Substitutions in a minibinder against an acyl-CoA thioesterase

Our target was an acyl-CoA thioesterase from Ignavibacteria.

Target sequence, possibly a single domain of the protein: MYKSKRKINFYDCDPAGILFYAKIYELCHSAYEEMIQSFDLKEDYWSNEDYIVPIIHSEATYHKPFVYNSFAVIELAVESISSSAFKLAYACKNENGNLCVEVKTTHVFVDKKTWKKKQIKDDVRAGLFHHINK

Starting binder: SKKVNEEIKERSYDIGDEVQELLFEMQDLGEDKAIVDGLFSSLEAFYVAMYKATKEKTIRALEATVKALLEVAKALLEEVKQ

Co-folded model of the target and the binder:
Amino acid sequence: MYKSKRKINFYDCDPAGILFYAKIYELCHSAYEEMIQSFDLKEDYWSNEDYIVPIIHSEATYHKPFVYNSFAVIELAVESISSSAFKLAYACKNENGNLCVEVKTTHVFVDKKTWKKKQIKDDVRAGLFHHINK
Amino acid sequence: SKKVNEEIKERSYDIGDEVQELLFEMQDLGEDKAIVDGLFSSLEAFYVAMYKATKEKTIRALEATVKALLEVAKALLEEVKQ
Repeated sequence: MYKSKRKINFYDCDPAGILFYAKIYELCHSAYEEMIQSFDLKEDYWSNEDYIVPIIHSEATYHKPFVYNSFAVIELAVESISSSAFKLAYACKNENGNLCVEVKTTHVFVDKKTWKKKQIKDDVRAGLFHHINK
Repeated sequence: SKKVNEEIKERSYDIGDEVQELLFEMQDLGEDKAIVDGLFSSLEAFYVAMYKATKEKTIRALEATVKALLEVAKALLEEVKQ
């Protein structure tokens, strides 16, 4: 599991001081970027000549609000890994440890030249498995 | 050859995916947490060793390791179901 902490800023919120619902995806994506950075890959995962990793599905379930000037603790785990795809699960908790938002995303490795699915690179696969949700 | 090595790695990763599914099923059926965690650790060690491996001899030995891990996982899952 990868753990990240993010401040909820005034500009992330609606007029009621509650995190704008779509901002959760930006907070989660930042955690995903941090986790990938921790793999110390020899290529640039985000910009290379071999592959891209599009998100093909995303969903969020909202249980409790995040308020401005508080912190979200984002617990990121890898839910599953297959040949060309992996799924991420985000448990977004407040400072009291209460689950506020759940996010799930599905990612697919795609060959940049053919635009077809391709196998997850083996160094990426090993990094992802380190965070498997066991 | 480089092509042979990639083929062995790919089929070994397919075996690893199957092991992963069996470990989650054991967990769902209430298998001993220490046993399941130990098997997850063994599978992780396999992935780490395989991605670093460059010699065909090493890659084939790791394939044998993940095949053995699969057989252990299958046997333990069958036992839990009884």

Every structure and effect described here was predicted by computation, and none was measured.

1. When we introduced Q20T, what we saw was far looser predicted binding than with the starting design, our first template. On the binder's first helix, Q20 had hydrogen-bonded to the backbone of target I81 and rested against target F129. With threonine, the binder could not be placed reliably. Perhaps this short, branched side chain could not reach the target's strand. We kept the template.

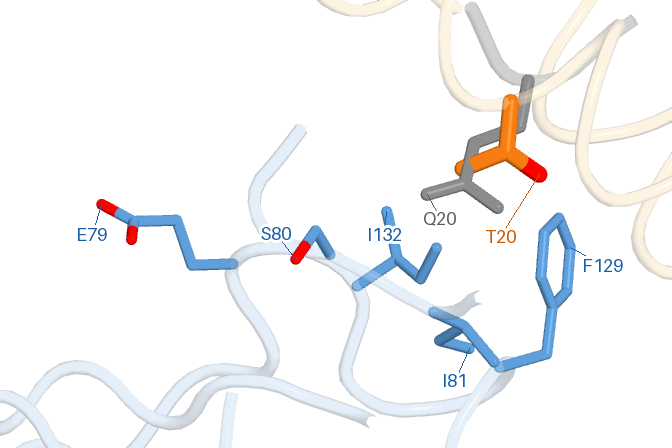
Q20T near target E79, S80, I81, F129 and I132, with the old side chain in gray, the new one in orange and target residues in blue. Here and below, any dashes link polar atoms that lie close in one sampled model; a bond that most other predictions lack is treated as absent in the text.

2. Next came Y51A, and relative to the template, predicted binding improved greatly. The tyrosine, on the binder's second helix, had lain against target D122, D123 and A126. Alanine touched only D122, and binder Q20 also drew away from target F129. How could less contact help? Possibly the large ring had crowded the target's helix or shielded its aspartates from water. This variant became the template.

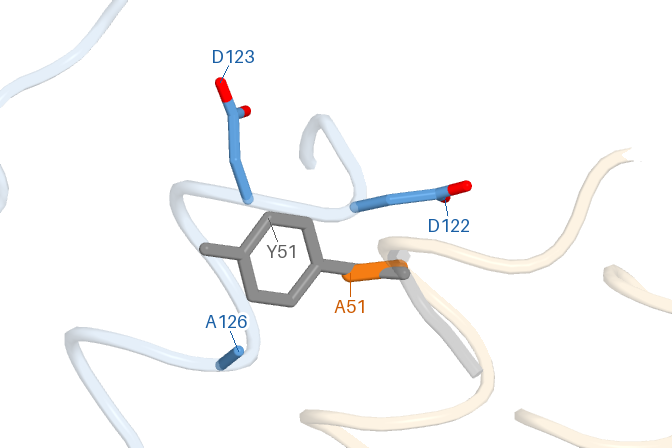
Y51A beside target D122, D123 and A126.

3. With E10L+V48W, the target was predicted to be held more weakly. Binder L10 leaned on target Q119, as the glutamate had. Binder V48 had only grazed target A126, whereas tryptophan pressed against A126 and G127. Binder Q20 regained target F129, but binder D17 lost its hydrogen bond to the backbone of target S83. The added bulk may have shifted the binder, though we could not separate the substitutions, and neither was kept.

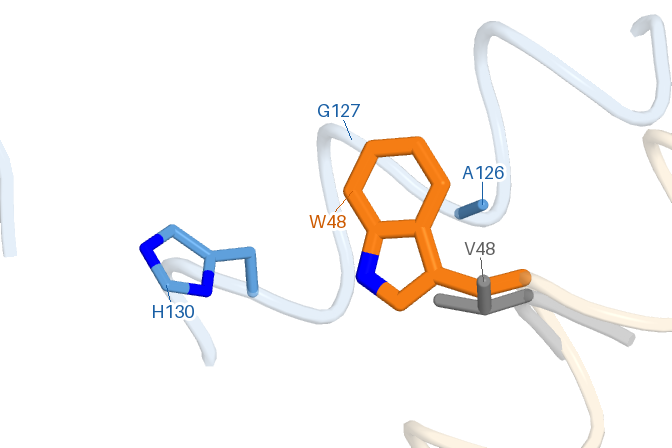
V48W beside target A126, G127 and H130.

4. For V4I, computed affinity was essentially unaltered. Neither valine nor isoleucine, near the start of the binder's first helix, made lasting contact with the target, so the extra carbon presumably had nothing to act on. The template stayed.

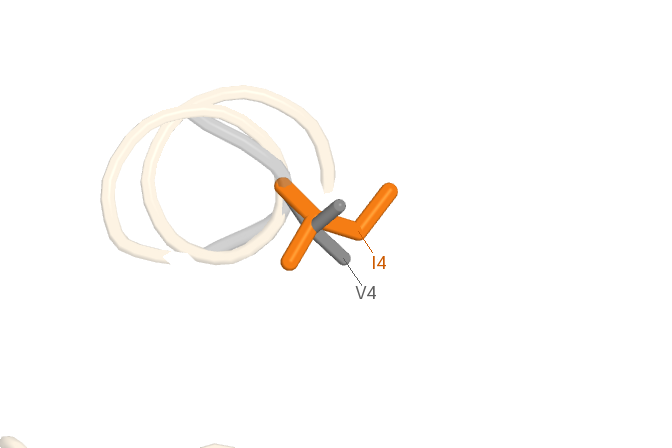
V4I, with no target residue near enough to draw.

5. The modeled complex suggested that E10S+Y13G greatly loosened binding. On the binder's first helix, Y13 had hydrogen-bonded to target D122 and lain across D122 and R125, while glycine merely brushed target Q119. Binder S10 replaced the glutamate's packing against Q119 with hydrogen bonds, binder D14 also bonded to Q119, and binder Q20 and A51 picked up target F129 and D123, respectively. These gains apparently could not offset the missing ring, and glycine may also have destabilized the helix, although neither substitution was isolated. We dropped both.

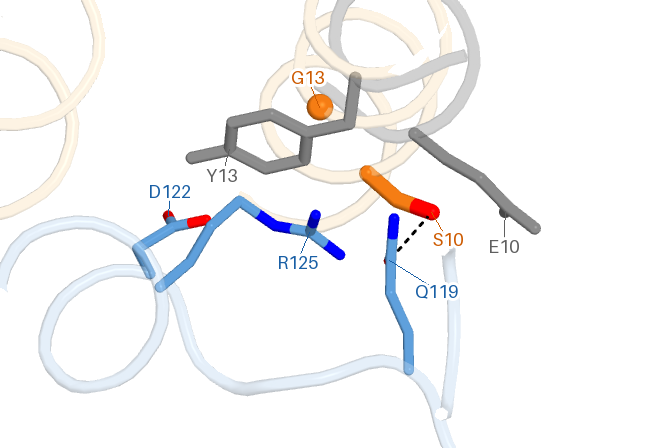
E10S+Y13G with target Q119, D122 and R125.

6. When we introduced Q27D, we saw looser binding in the prediction. Late in the binder's first helix, Q27 had skimmed target N133 and K134. Aspartate skimmed only K134, forming no salt bridge despite the opposite charge, while binder Q20 returned to target F129. Aspartate may have been too short to be useful here, but these faint contacts explained little. The template was retained.

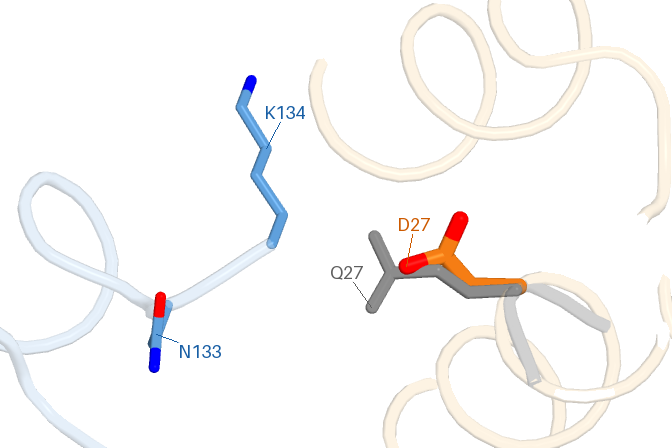
Q27D near target N133 and K134.

7. With L43I+Y47I, predicted binding deteriorated sharply against the template. Both positions lay on the binder's second helix, where L43 had touched target F129 and Y47 had spread over target R125, A126 and F129. The variant yielded no trustworthy arrangement of the complex. Isoleucine branches next to the backbone and lacks a flat ring, so it may have fitted this patch poorly at either position or both. Neither substitution went forward.

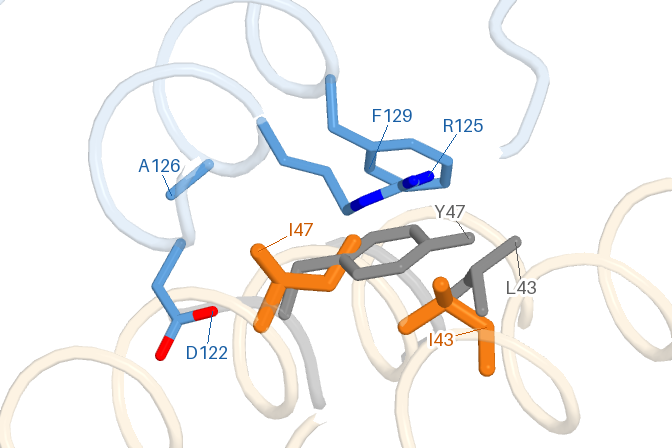
L43I+Y47I with target D122, R125, A126 and F129.

8. With G38A+S41D, the target was expected to be held about equally tightly. On the binder's second helix, position 38 made no persistent contact before or after. Binder S41 had scarcely reached target K134, and aspartate formed a salt bridge with it. An exposed charge pair often gains little over the same charges in water, which might explain the result. We left the template alone.

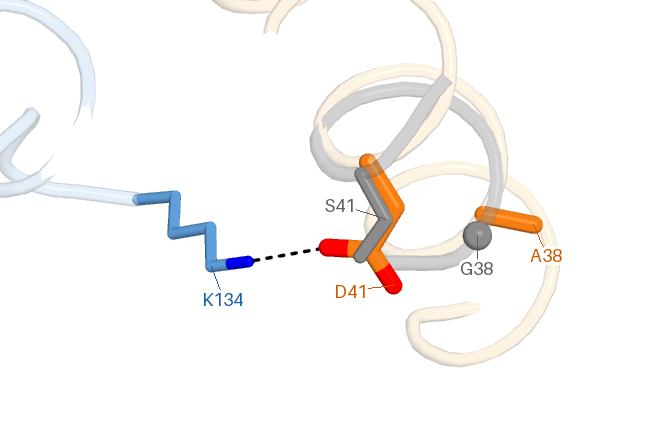
G38A+S41D with target K134.

9. For Q27K+S41D, predicted affinity was improved. Where binder Q27 had made only glancing contact, lysine hydrogen-bonded to the backbone of target N133 and K134 and lay along K134. Binder D41 again turned the serine's light touch on K134 into a salt bridge. Since S41D had brought no gain alongside G38A, the long lysine probably mattered, reaching backbone oxygens at the end of the target chain, though it may have needed D41 beside it. Both substitutions entered the template.

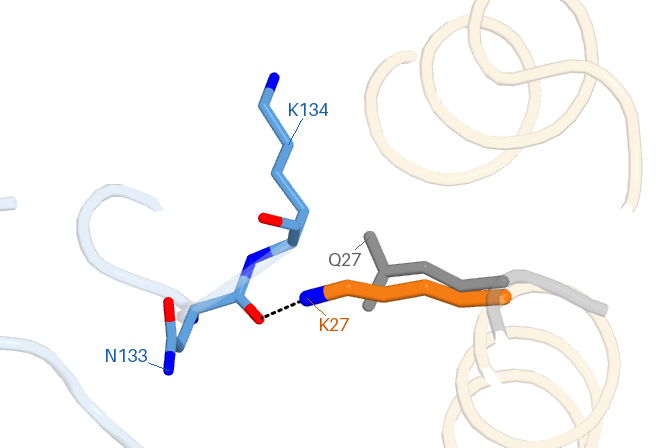
Q27K beside target N133 and K134.

10. The modeled complex suggested that Y47H+A64K left binding much as it was. Binder H47 covered target R125, A126 and F129 just as tyrosine had, hinting that a smaller flat ring could do the same job. Position 64, on the binder's third helix, stayed out of the interface as alanine or lysine. We took neither substitution.

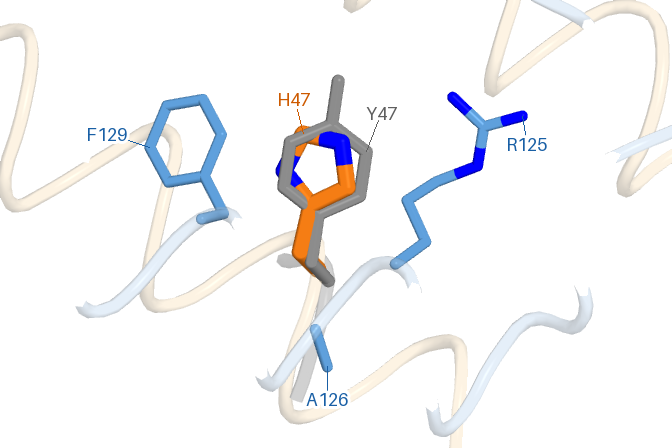
Y47H against target R125, A126 and F129.

11. When we introduced V4I into the updated template, predicted binding held steady. Once again, neither side chain at this binder position settled against the target, and valine stayed.

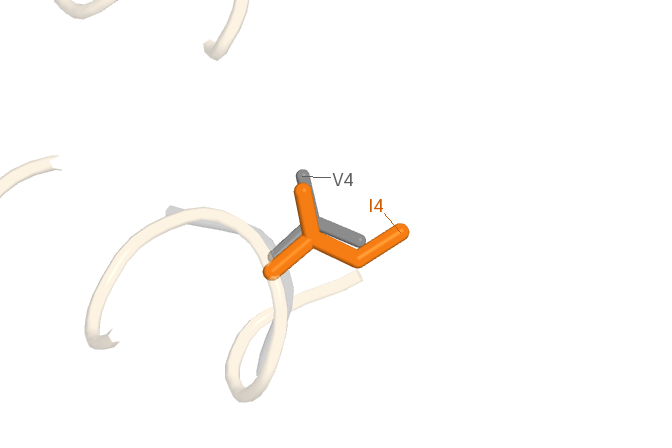
V4I on the binder, with no target residue within drawing range.

12. On making Y13E, we saw predicted binding deteriorate severely. Binder Y13 had rested on target D122 and R125. Glutamate kept the contact with R125, added a salt bridge to it and hydrogen-bonded to target Q119, while binder Q20 met target F129 again. But glutamate also put a negative charge close to target D122. That repulsion and the loss of the ring probably outweighed the new polar contacts, in keeping with the earlier variant that carried glycine here. We kept tyrosine.

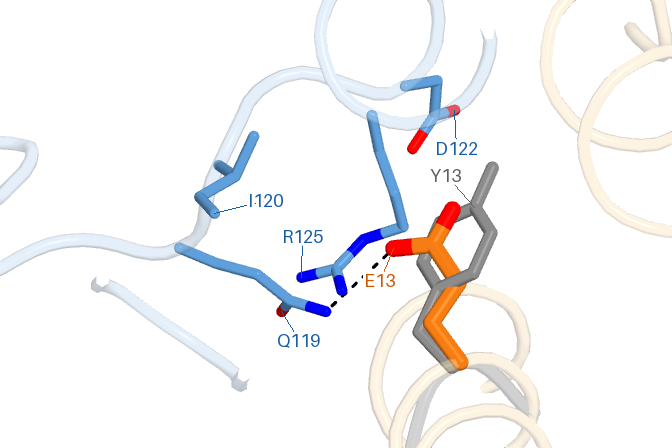
Y13E among target Q119, I120, D122 and R125.

13. With D37L, the target was predicted to be held far more weakly. D37, on the binder's second helix, had only just reached target K134, yet with leucine the model found no dependable placement for the binder. A negative charge near that lysine may have mattered, but so light a contact did not account for so large an effect. Aspartate remained in the template.

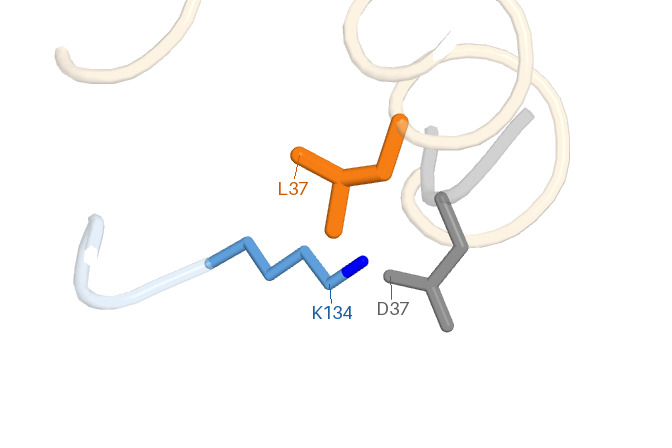
D37L near target K134, with the variant laid onto the template's pose.

14. For K9H, computed affinity was badly compromised. On the binder's first helix, K9 had formed a salt bridge with target D122, where histidine offered only a hydrogen bond. Binder E10 also lost its hold on target Q119, while binder Q20 gained contact with target F129. Histidine is shorter and mostly uncharged at neutral pH, so we inferred that this site favored a long, positive side chain. Lysine stayed.

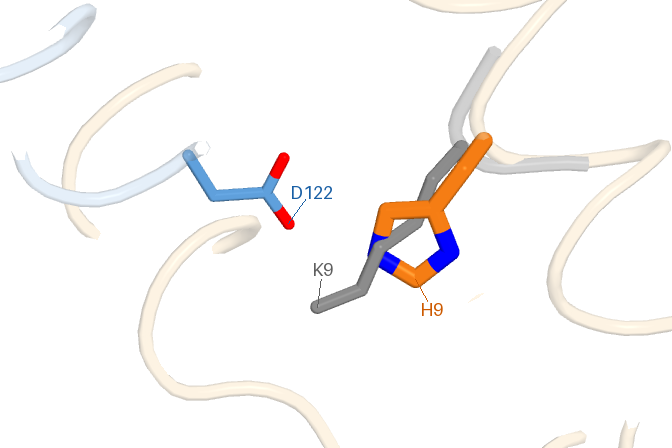
K9H beside target D122.

15. The modeled complex suggested that E10G+D14E did not appreciably change binding. Binder E10 had leaned on target Q119, which glycine hardly reached, and the faint contact of binder D14 with Q119 faded with glutamate. Unless the substitutions offset each other, those contacts counted for little, which also pointed to Y13G as the likelier cause of the loss in variant 5. The template was unchanged.

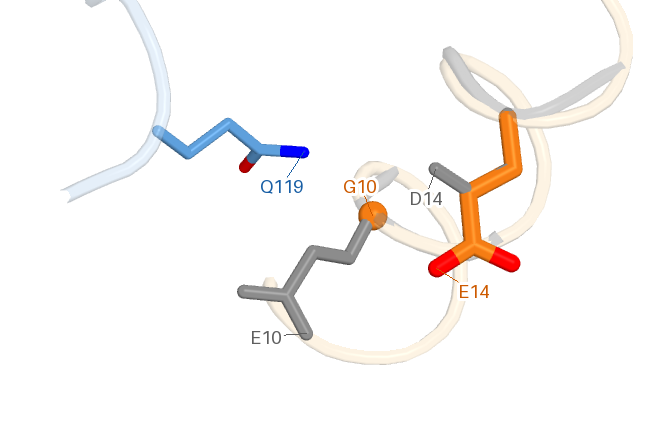
E10G+D14E near target Q119.

16. When we introduced E31M, what we saw was tighter predicted binding. This position lay in the loop between the binder's first and second helices, and neither residue engaged the target consistently, so the contacts offered no explanation. An indirect effect of loop shape or reduced negative charge was conceivable. We carried E31M into the template.

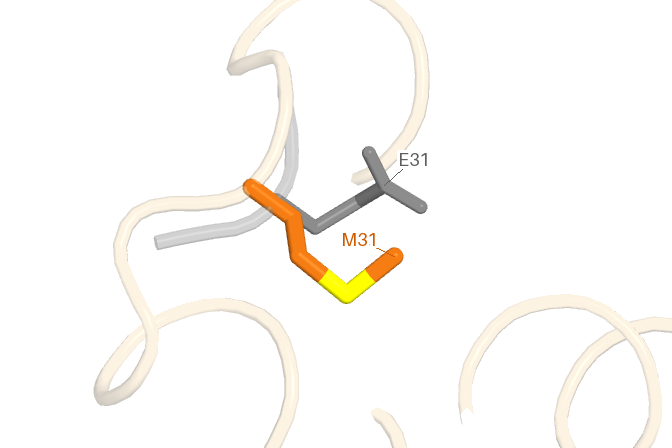
E31M, with no target residue close enough to show.

17. With L43M, predicted binding persisted about unchanged relative to the template. Binder M43 sat against target F129 as leucine had, suggesting that either hydrophobic side chain could fill this space. Unlike isoleucine, neither branches next to the backbone. We retained leucine.

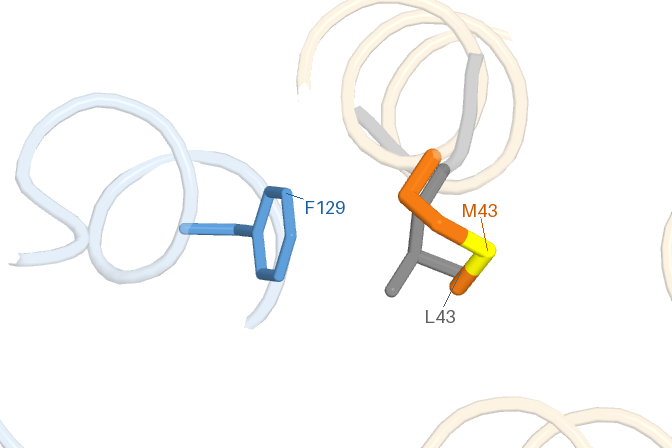
L43M beside target F129.

The best design overall was variant 16, which carried Q27K+E31M+S41D+Y51A. It was predicted to bind far better than the starting design, and its interface was modeled with confidence.

Its sequence: SKKVNEEIKERSYDIGDEVQELLFEMKDLGMDKAIVDGLFDSLEAFYVAMAKATKEKTIRALEATVKALLEVAKALLEEVKQ

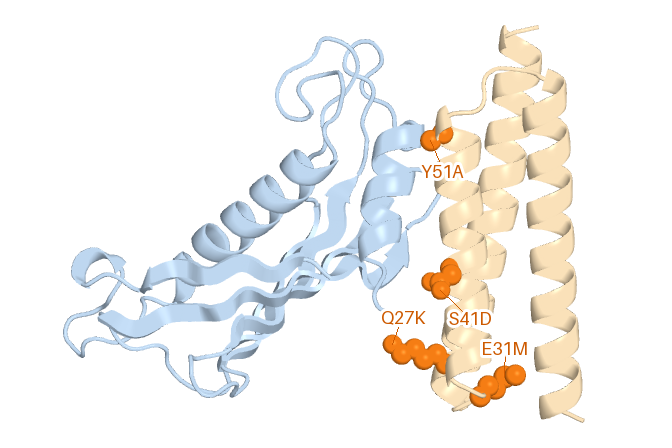
The whole final complex, with the target in pale blue, the binder in pale orange and the side chains that differ from the start as orange spheres.

So what did this target want from a binder? Along the binder's first helix, the predictions favored a long positive side chain at position 9 to pair with target D122, and an aromatic ring at 13 to cover target D122 and R125. They also favored glutamine at 20, reaching the backbone of target I81. Binder D17, never varied, formed a salt bridge with target R125 and contacted the target's S82 and S83 loop.

Around target F129, they favored leucine or methionine at binder position 43 and a flat ring, tyrosine or histidine, at 47. Nearby, a small alanine at binder position 51 suited the target's helix much better than tyrosine. Binder F24, F40 and E44 completed the surface against target F129, H130 and I132 through K134, though their importance went untested. At the end of the target chain, the predictions favored binder K27 together with D41, and D37 left in place. They also preferred methionine at binder position 31, for no evident structural reason.

The binder substitutions they disfavored individually were histidine at 9, glutamate at 13, threonine at 20, aspartate at 27 and leucine at 37. Glycine at 13, isoleucine at 43 and 47, and tryptophan at 48 were suspect too, but appeared only in pairs of substitutions. Overall, the predictions seemed to favor the appropriate size and charge at each site over simply adding contacts.